# Mutating a nanobody against endoribonuclease YbeY

The target was endoribonuclease YbeY from Candidatus Uhrbacteria.

Target sequence: MLKADWSNSPLSEKSQMEILREVSLILKIKKDLLVSLAFVSPAIIKKLNGNYRGKDKVTDVLSFPFINVDNLVGEVLVCLEQAKKQAEEFQHSLEEEITILLVHGLIHLFGFDHLKKLEAEKMFALQKKVLKKLDIDWEIPEAG

Starting nanobody (numbered sequentially, like the target): EVQLVESGGGLVQAGGSLRLSCVASGIDIEDDFMAWYRQPPGNERDWVATIDGDEIDYADSVKGRFTVSRDNAKNTLYLQMNSLEPEDTATYYCWDISYAIWGQGTLVTVSS

Modelled complex:
Amino acid sequence: MLKADWSNSPLSEKSQMEILREVSLILKIKKDLLVSLAFVSPAIIKKLNGNYRGKDKVTDVLSFPFINVDNLVGEVLVCLEQAKKQAEEFQHSLEEEITILLVHGLIHLFGFDHLKKLEAEKMFALQKKVLKKLDIDWEIPEAG
Amino acid sequence: EVQLVESGGGLVQAGGSLRLSCVASGIDIEDDFMAWYRQPPGNERDWVATIDGDEIDYADSVKGRFTVSRDNAKNTLYLQMNSLEPEDTATYYCWDISYAIWGQGTLVTVSS
């Protein structure tokens, strides 16, 4: 079961637990694993995106996987302000957008990537299955 | 102690074949969500293949040349690599997603 250390989360405890439960089920998690989940400012996430990905701009979510650090899998950072903008743009609730970003970030911690087409198809299929269990009808982004 | 140990790497000429093994101890890998990754020299880890129970997916760059299989009796995941190319040169890692544990890797070098 995934367990999380939450920082500055706007989600209810029920929503937090449901997200972790459904990700745990789709990934067949068989051990208590810890993730760090934090909501950060645009300035913080822009700085981190520049330092670690070489992109000096705000992004919606960053994932930092750890390799064989006891039961600690890694860290997911969500930019709440960017999530608010995207919720308005895509015309769904802030809670739905945050959930989409968290599920994306969590799946990414387990080594999935979307930089290449077939990797993206696998990752997005897992993401869509989780989001459907959370009652979110999510459309897989087109590659272009 | 829980660990994954990869073996079977080495030096091979282009067009050759290798079979990699990932032997698990301290856990039972039957039906686990597992993957093969590779890290080319000086580059980031790159997805090769995923196995989830009996469902197997491959990266485009290896599809048709690489085959994943799992032997539950030996607690071992395999990667059969055929028609190897110099671009396949990398350290290959076994990843058990269900337990969040990586192996230490085995080096494959493909010479032209």
């Amino acid at each position: 079961m995934l367990k999380a250390d939450w920082s500055n989360s706007p989600l209810s405890e029920k929503s937090q637990m449901e997200i972790l439960r459904e990700v745990s089920l789709i990934l067949k998690i068989k051990k208590d694993l810890l993730v760090s989940l934090a909501f950060v400012s645009p300035a913080i996430i822009k700085k981190l995106n520049g330092n670690y990905r070489g992109k000096d701009k705000v992004t919606d979510v960053l994932s930092f996987p750890f390799i064989n650090v006891d039961n600690l899998v890694g860290e997911v950072l969500v930019c709440l302000e960017q999530a608010k903008k995207q919720a308005e743009e895509f015309q769904h609730s802030l809670e739905e957008e945050i959930t989409i970003l968290l599920v994306h970030g969590l799946i990414h911690l387990f080594g999935f990537d979307h930089l290449k087409k077939l990797e993206a198809e696998k990752m997005f299929a897992l993401q869509k299955k989780v989001l459907k269990k959370l009652d979110i009808d999510w459309e897989i982004p087109e590659a272009g | 102690e829980v660990q994954l140990v990869e073996s079977g790497g080495g030096l091979v000429q282009a067009g050759g074949s290798l079979r990699l093994s990932c032997v698990a101890s301290g856990i039972d890998i039957e039906d686990d969500f597992m993957a093969w990754y590779r890290q080319p020299p000086g580059n980031e880890r790159d997805w090769v293949a995923t196995i989830d129970g009996d469902e197997i997916d491959y990266a485009d760059s290896v599809k048709g040349r690489f085959t994943v299989s799992r032997d539950n009796a030996k607690n071992t995941l395999y990667l059969q690599m055929n028609s190897l190319e110099p671009e396949d040169t990398a350290t290959y890692y076994c990843w058990d997603i269900s337990y969040a544990i990586w192996g230490q890797g085995t080096l494959v070098t493909v010479s032209s």

Nothing was measured: every structure and effect on binding was predicted by a model.

## 1. G53F and I97P

Combining G53F and I97P led to a predicted loss of affinity against the template, the best design so far. In CDR3, I97 had rested against the target's L27, F110 and F112, whereas proline reached only F110. In CDR2, position 53 merely grazed target K28 before and after. Thinner hydrophobic packing was a plausible cause, but neither mutation was isolated.

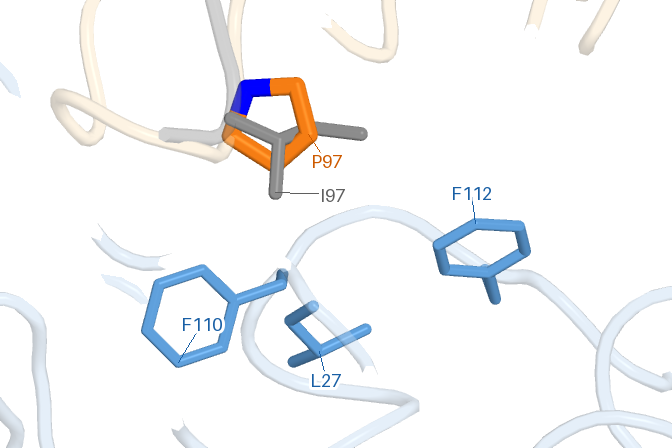
I97P beside L27, F110 and F112, with the old side chain gray, the new one orange and target residues blue. These views use one predicted model apiece and draw its polar contacts as dashes; the text counts only contacts that most of the models share.

## 2. I97L and Y99H

Together, I97L and Y99H sharply reduced predicted binding. Leucine kept all three of isoleucine's partners. Nearby in CDR3, Y99 had lain against the target's K30 and K31, and the smaller histidine met only K30. This candidate could not show which mutation was responsible.

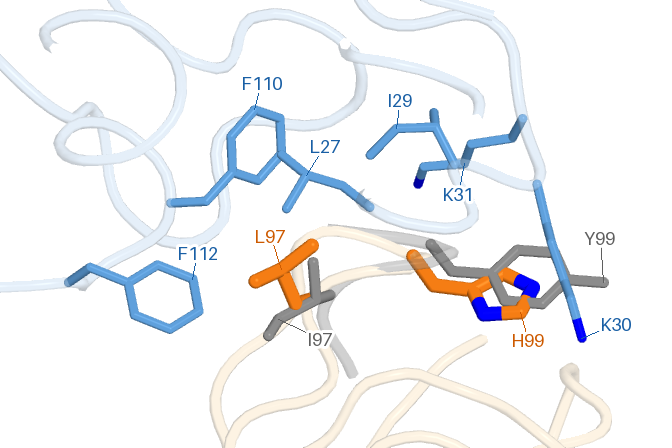
I97L and Y99H with target L27, K30, K31, F110 and F112.

## 3. G53D

The predicted effect of G53D, judged against the template, was neutral. Aspartate can pair with lysine, but here it only brushed target K28, as glycine had. A salt bridge appeared between binder E55 and target K122 without evident benefit, and the template stayed.

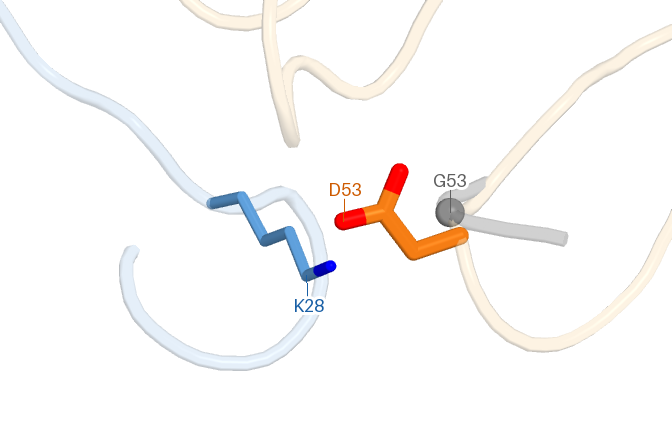
G53D beside target K28.

## 4. I97L

For I97L alone, the computed verdict was strongly unfavorable, so candidate 2 had not needed Y99H to lose ground. Leucine again touched the target's L27, F110 and F112, but binder F33 lost target L27, and binder Y37 stopped packing against target G111 while gaining a hydrogen bond to E119. Isoleucine branches closer to the backbone and perhaps fitted better, although these shifts hardly explained so large a drop.

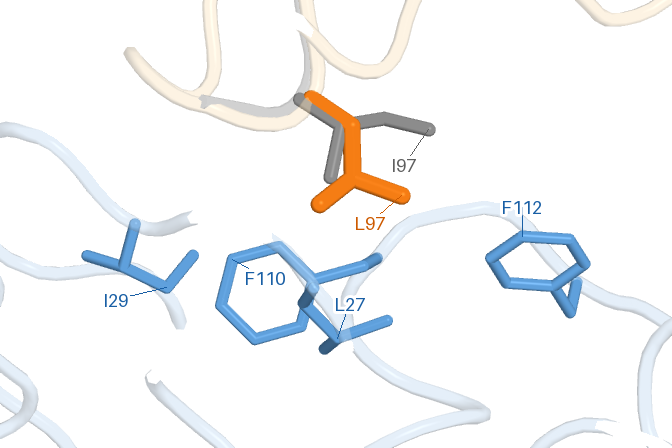
I97L among target L27, I29, F110 and F112.

## 5. G53A and I97Y

With G53A and I97Y, the modelled complex seemed more loosely bound. Alanine still only skimmed target K28. Tyrosine kept the target's F110 and F112 but lost L27. Alongside the proline and leucine results, this suggested that position 97 depended on shape as well as hydrophobicity.

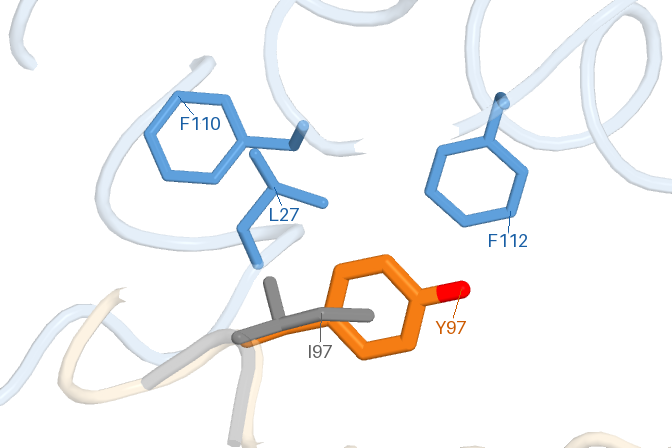
I97Y with target L27, F110 and F112.

## 6. D52S and A100M

The D52S and A100M candidate showed a predicted affinity loss. Serine gave up the salt bridge from CDR2 to target K28. In CDR3, methionine leaned on target F110 instead of alanine's partner, L33. Binder W95 also lost its hydrogen bond to F110's backbone, and binder I97 lost target L27. The longer side chain may have crowded its neighbors, but either mutation could have contributed.

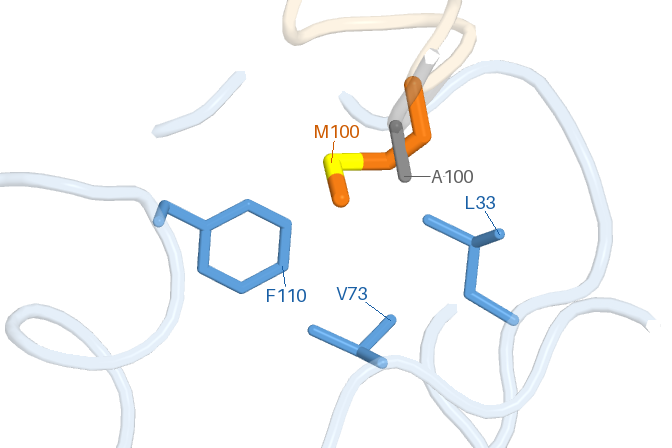
A100M near target L33, V73 and F110.

## 7. F33A and A59F

F33A with A59F reduced predicted binding. In CDR1, F33 had covered the target's L27, F112 and L126, while alanine scarcely reached L27. In CDR2, position 59 went from brushing target L118 to resting on K116. That new contact may have been too little to replace the ring's hydrophobic packing.

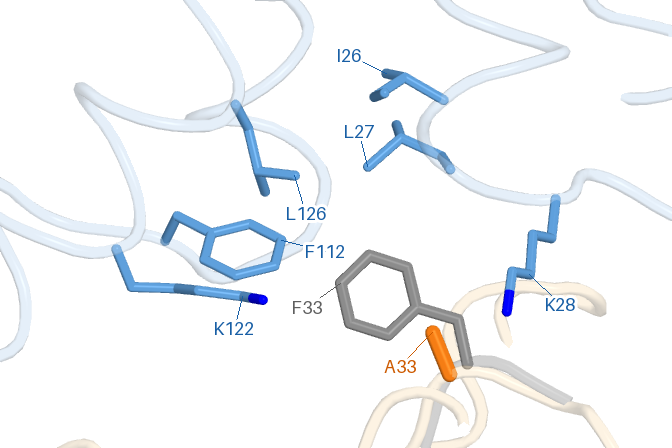
F33A facing target L27, F112 and L126.

## 8. F33R and S98P

The computed effect of F33R and S98P was neutral, leaving the template in place. Arginine kept only target F112 from the old patch and formed a salt bridge with E119, though close to the like-charged K122. In CDR3, proline lost serine's hydrogen bond to target K28's backbone but preserved the backbone bond and packing with K30. The binder also shifted, so gains and losses may have balanced.

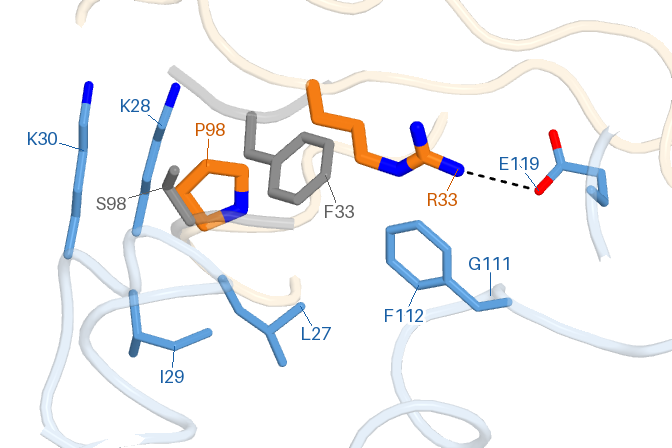
S98P and F33R with target K28, K30, F112 and E119.

## 9. G53D and I101F

For G53D with I101F, the predicted verdict was favorable, and this candidate became the template. D53 now formed a salt bridge with target K28. In CDR3, phenylalanine lay against target N68, which isoleucine had hardly reached. Since G53D alone had been neutral, I101F seemed necessary for the gain, although the new salt bridge might also have helped.

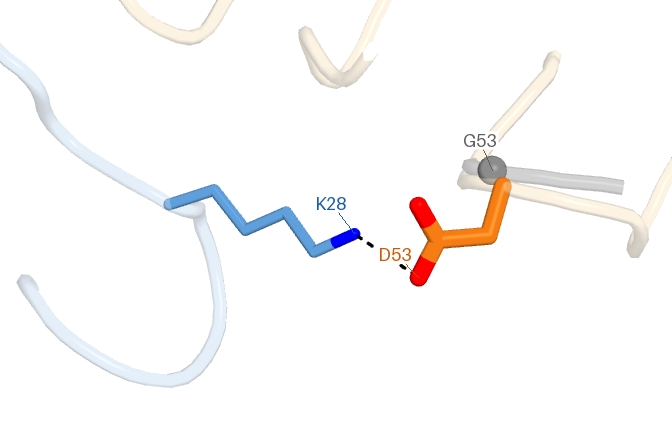
G53D next to target K28.

## 10. F33Y

With F33Y, the modelled complex seemed just as tightly bound, and F33 stayed. Tyrosine retained the target's L27 and F112, lost L126 and hydrogen-bonded to K122. The polar contact offered by its hydroxyl apparently offset the lost packing.

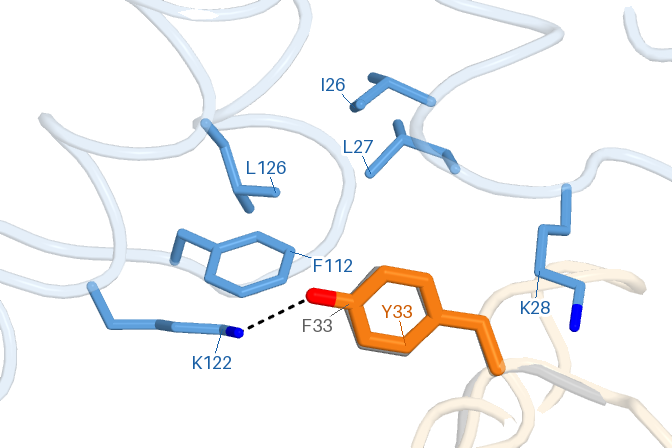
F33Y with target L27, F112, K122 and L126.

## 11. D32E and F33M

D32E with F33M produced a large predicted loss of affinity. In CDR1, glutamate touched target K30 but lacked aspartate's salt bridge, despite carrying the same charge. Methionine kept the target's L27 and F112 but missed L126. Tyrosine had also lost L126 at no net cost, so that loss alone was an unconvincing explanation.

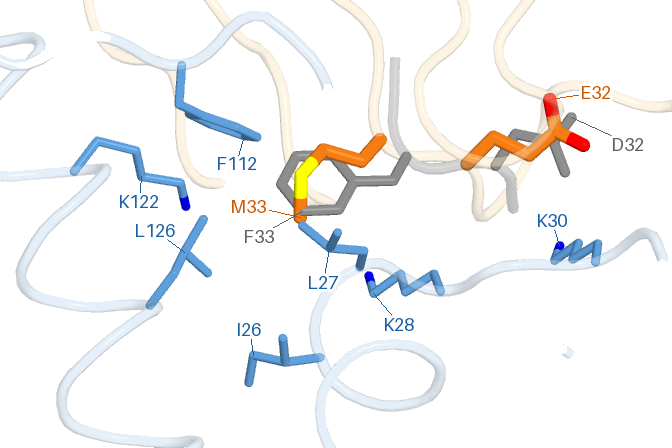
F33M and D32E with target L27, K30, F112 and L126.

## 12. F101G

F101G greatly reduced predicted binding. It removed the ring lying against target N68, and the model could no longer place the binder reliably. Lost packing or a more flexible CDR3 might have been responsible, but there were no dependable new contacts to inspect.

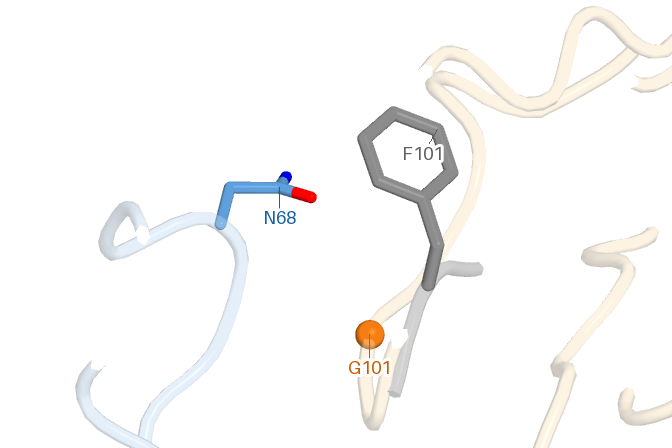
F101G near target N68.

## 13. D52N

Judged against the template, D52N improved predicted binding and was carried forward. Asparagine still lay against target K28, with a hydrogen bond replacing the salt bridge, and binder D31 regained a backbone hydrogen bond to that lysine. With binder D53 already supplying a negative charge, a neutral amide may have suited the site better than a second carboxylate.

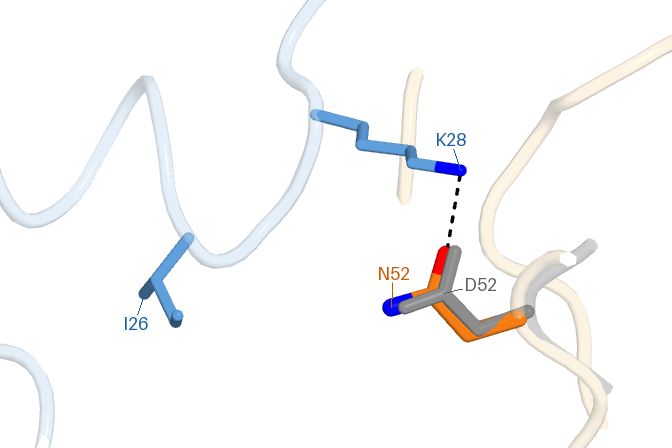
D52N beside target I26 and K28.

## 14. D32N and T50H

The computed verdict on D32N with T50H was favorable, and both entered the template. Asparagine kept the packing against target K30 and exchanged the salt bridge for a hydrogen bond. In CDR2, histidine settled against target F112, which threonine had only grazed. Either the amide or the added ring contact could have supplied the gain.

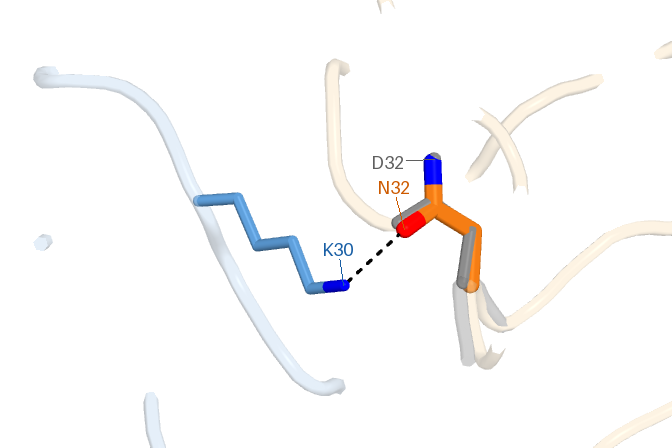
D32N beside target K30.

## 15. W95P

With W95P, the modelled complex seemed far more loosely bound. This CDR3 tryptophan had both packed against target F110 and hydrogen-bonded to its backbone, whereas proline made no lasting target contact. Losing both interactions probably mattered, and proline may also have distorted the binder's backbone.

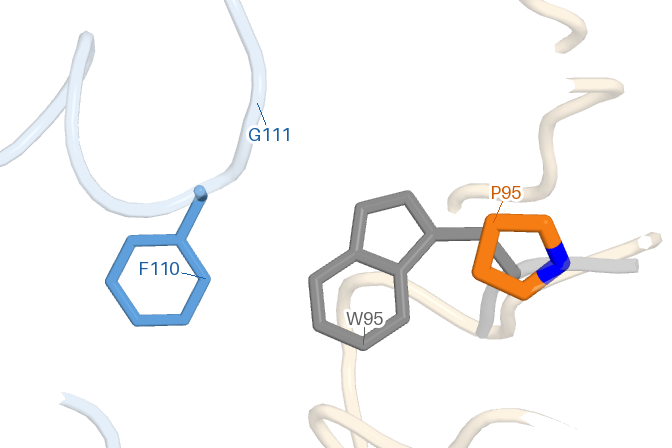
W95P with target F110 and G111.

## 16. N32W and Y58R

The N32W and Y58R candidate showed a large predicted affinity loss. Tryptophan rested on target K30 without asparagine's hydrogen bond. In CDR2, arginine just brushed target L118, where tyrosine had made no stable contact. Binder E30 also lost its backbone bond to target K30, and binder E55 its salt bridge to target K122. Weakened polar contacts were a possible cause, though neither mutation was tested alone.

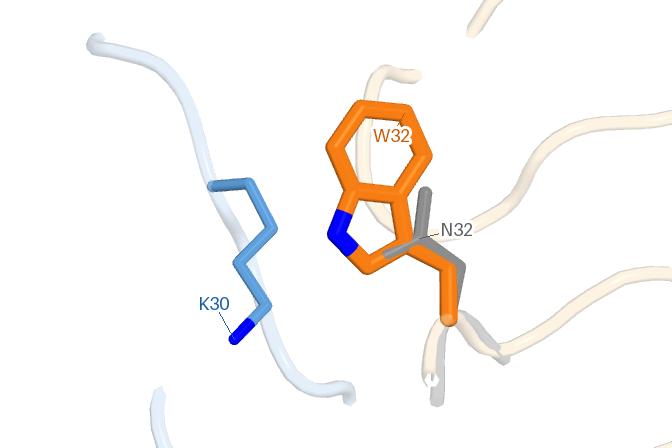
N32W beside target K30.

## 17. F33Y and F101W

F33Y with F101W left predicted binding essentially unchanged, and neither was kept. Tyrosine again held the target's L27 and F112 but not L126, this time without bonding to K122. Tryptophan extended from target N68 to D70, while binder D46 came near the like-charged target E119. The larger rings offered no apparent net advantage.

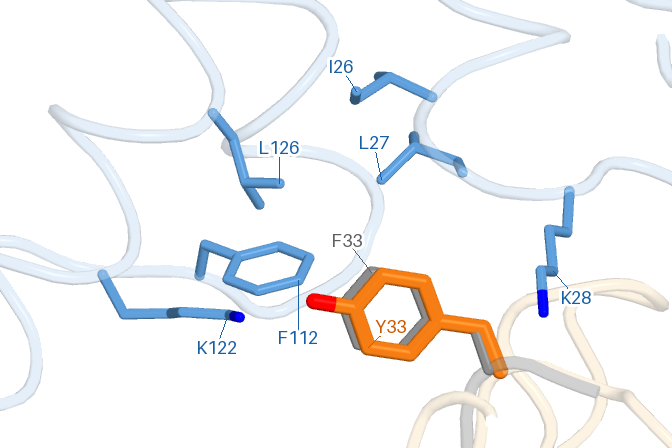
F33Y near target L27, F112, K122 and L126.

## What the predictions favored

Candidate 14 was best overall, with far stronger predicted binding than the start and a confidently modelled interface. It carried D32N, T50H, D52N, G53D and I101F.

Final sequence: EVQLVESGGGLVQAGGSLRLSCVASGIDIEDNFMAWYRQPPGNERDWVAHINDDEIDYADSVKGRFTVSRDNAKNTLYLQMNSLEPEDTATYYCWDISYAFWGQGTLVTVSS

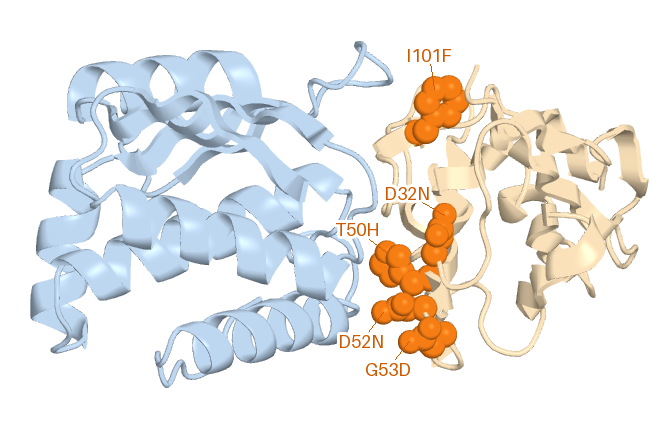
The final complex, with the target pale blue, the binder pale orange and side chains changed from the start as orange spheres.

At the target's hydrophobic patch of L27, F110, F112 and L126, the predictions favored tryptophan at binder position 95, isoleucine at 97 and phenylalanine or tyrosine at 33. Arginine at 33 was tolerated alongside S98P in a shifted pose. Target N68 was best served by a large aromatic residue at binder position 101.

Around the target's K28 and K30, the predictions favored short polar side chains: asparagine at binder position 52 beside aspartate at 53, and asparagine at 32, whose benefit was never separated from that of histidine at 50. Binder E55 and D57 paired with target K122, and S98, Y99, A100 and the framework's Y37, W47 and W102 made further contacts.

The clearest mutations to avoid were I97L, W95P and F101G, each costly alone in the predictions. Larger residues at 32 or 100, and alanine or methionine at 33, also looked unfavorable, though only in combination with other mutations.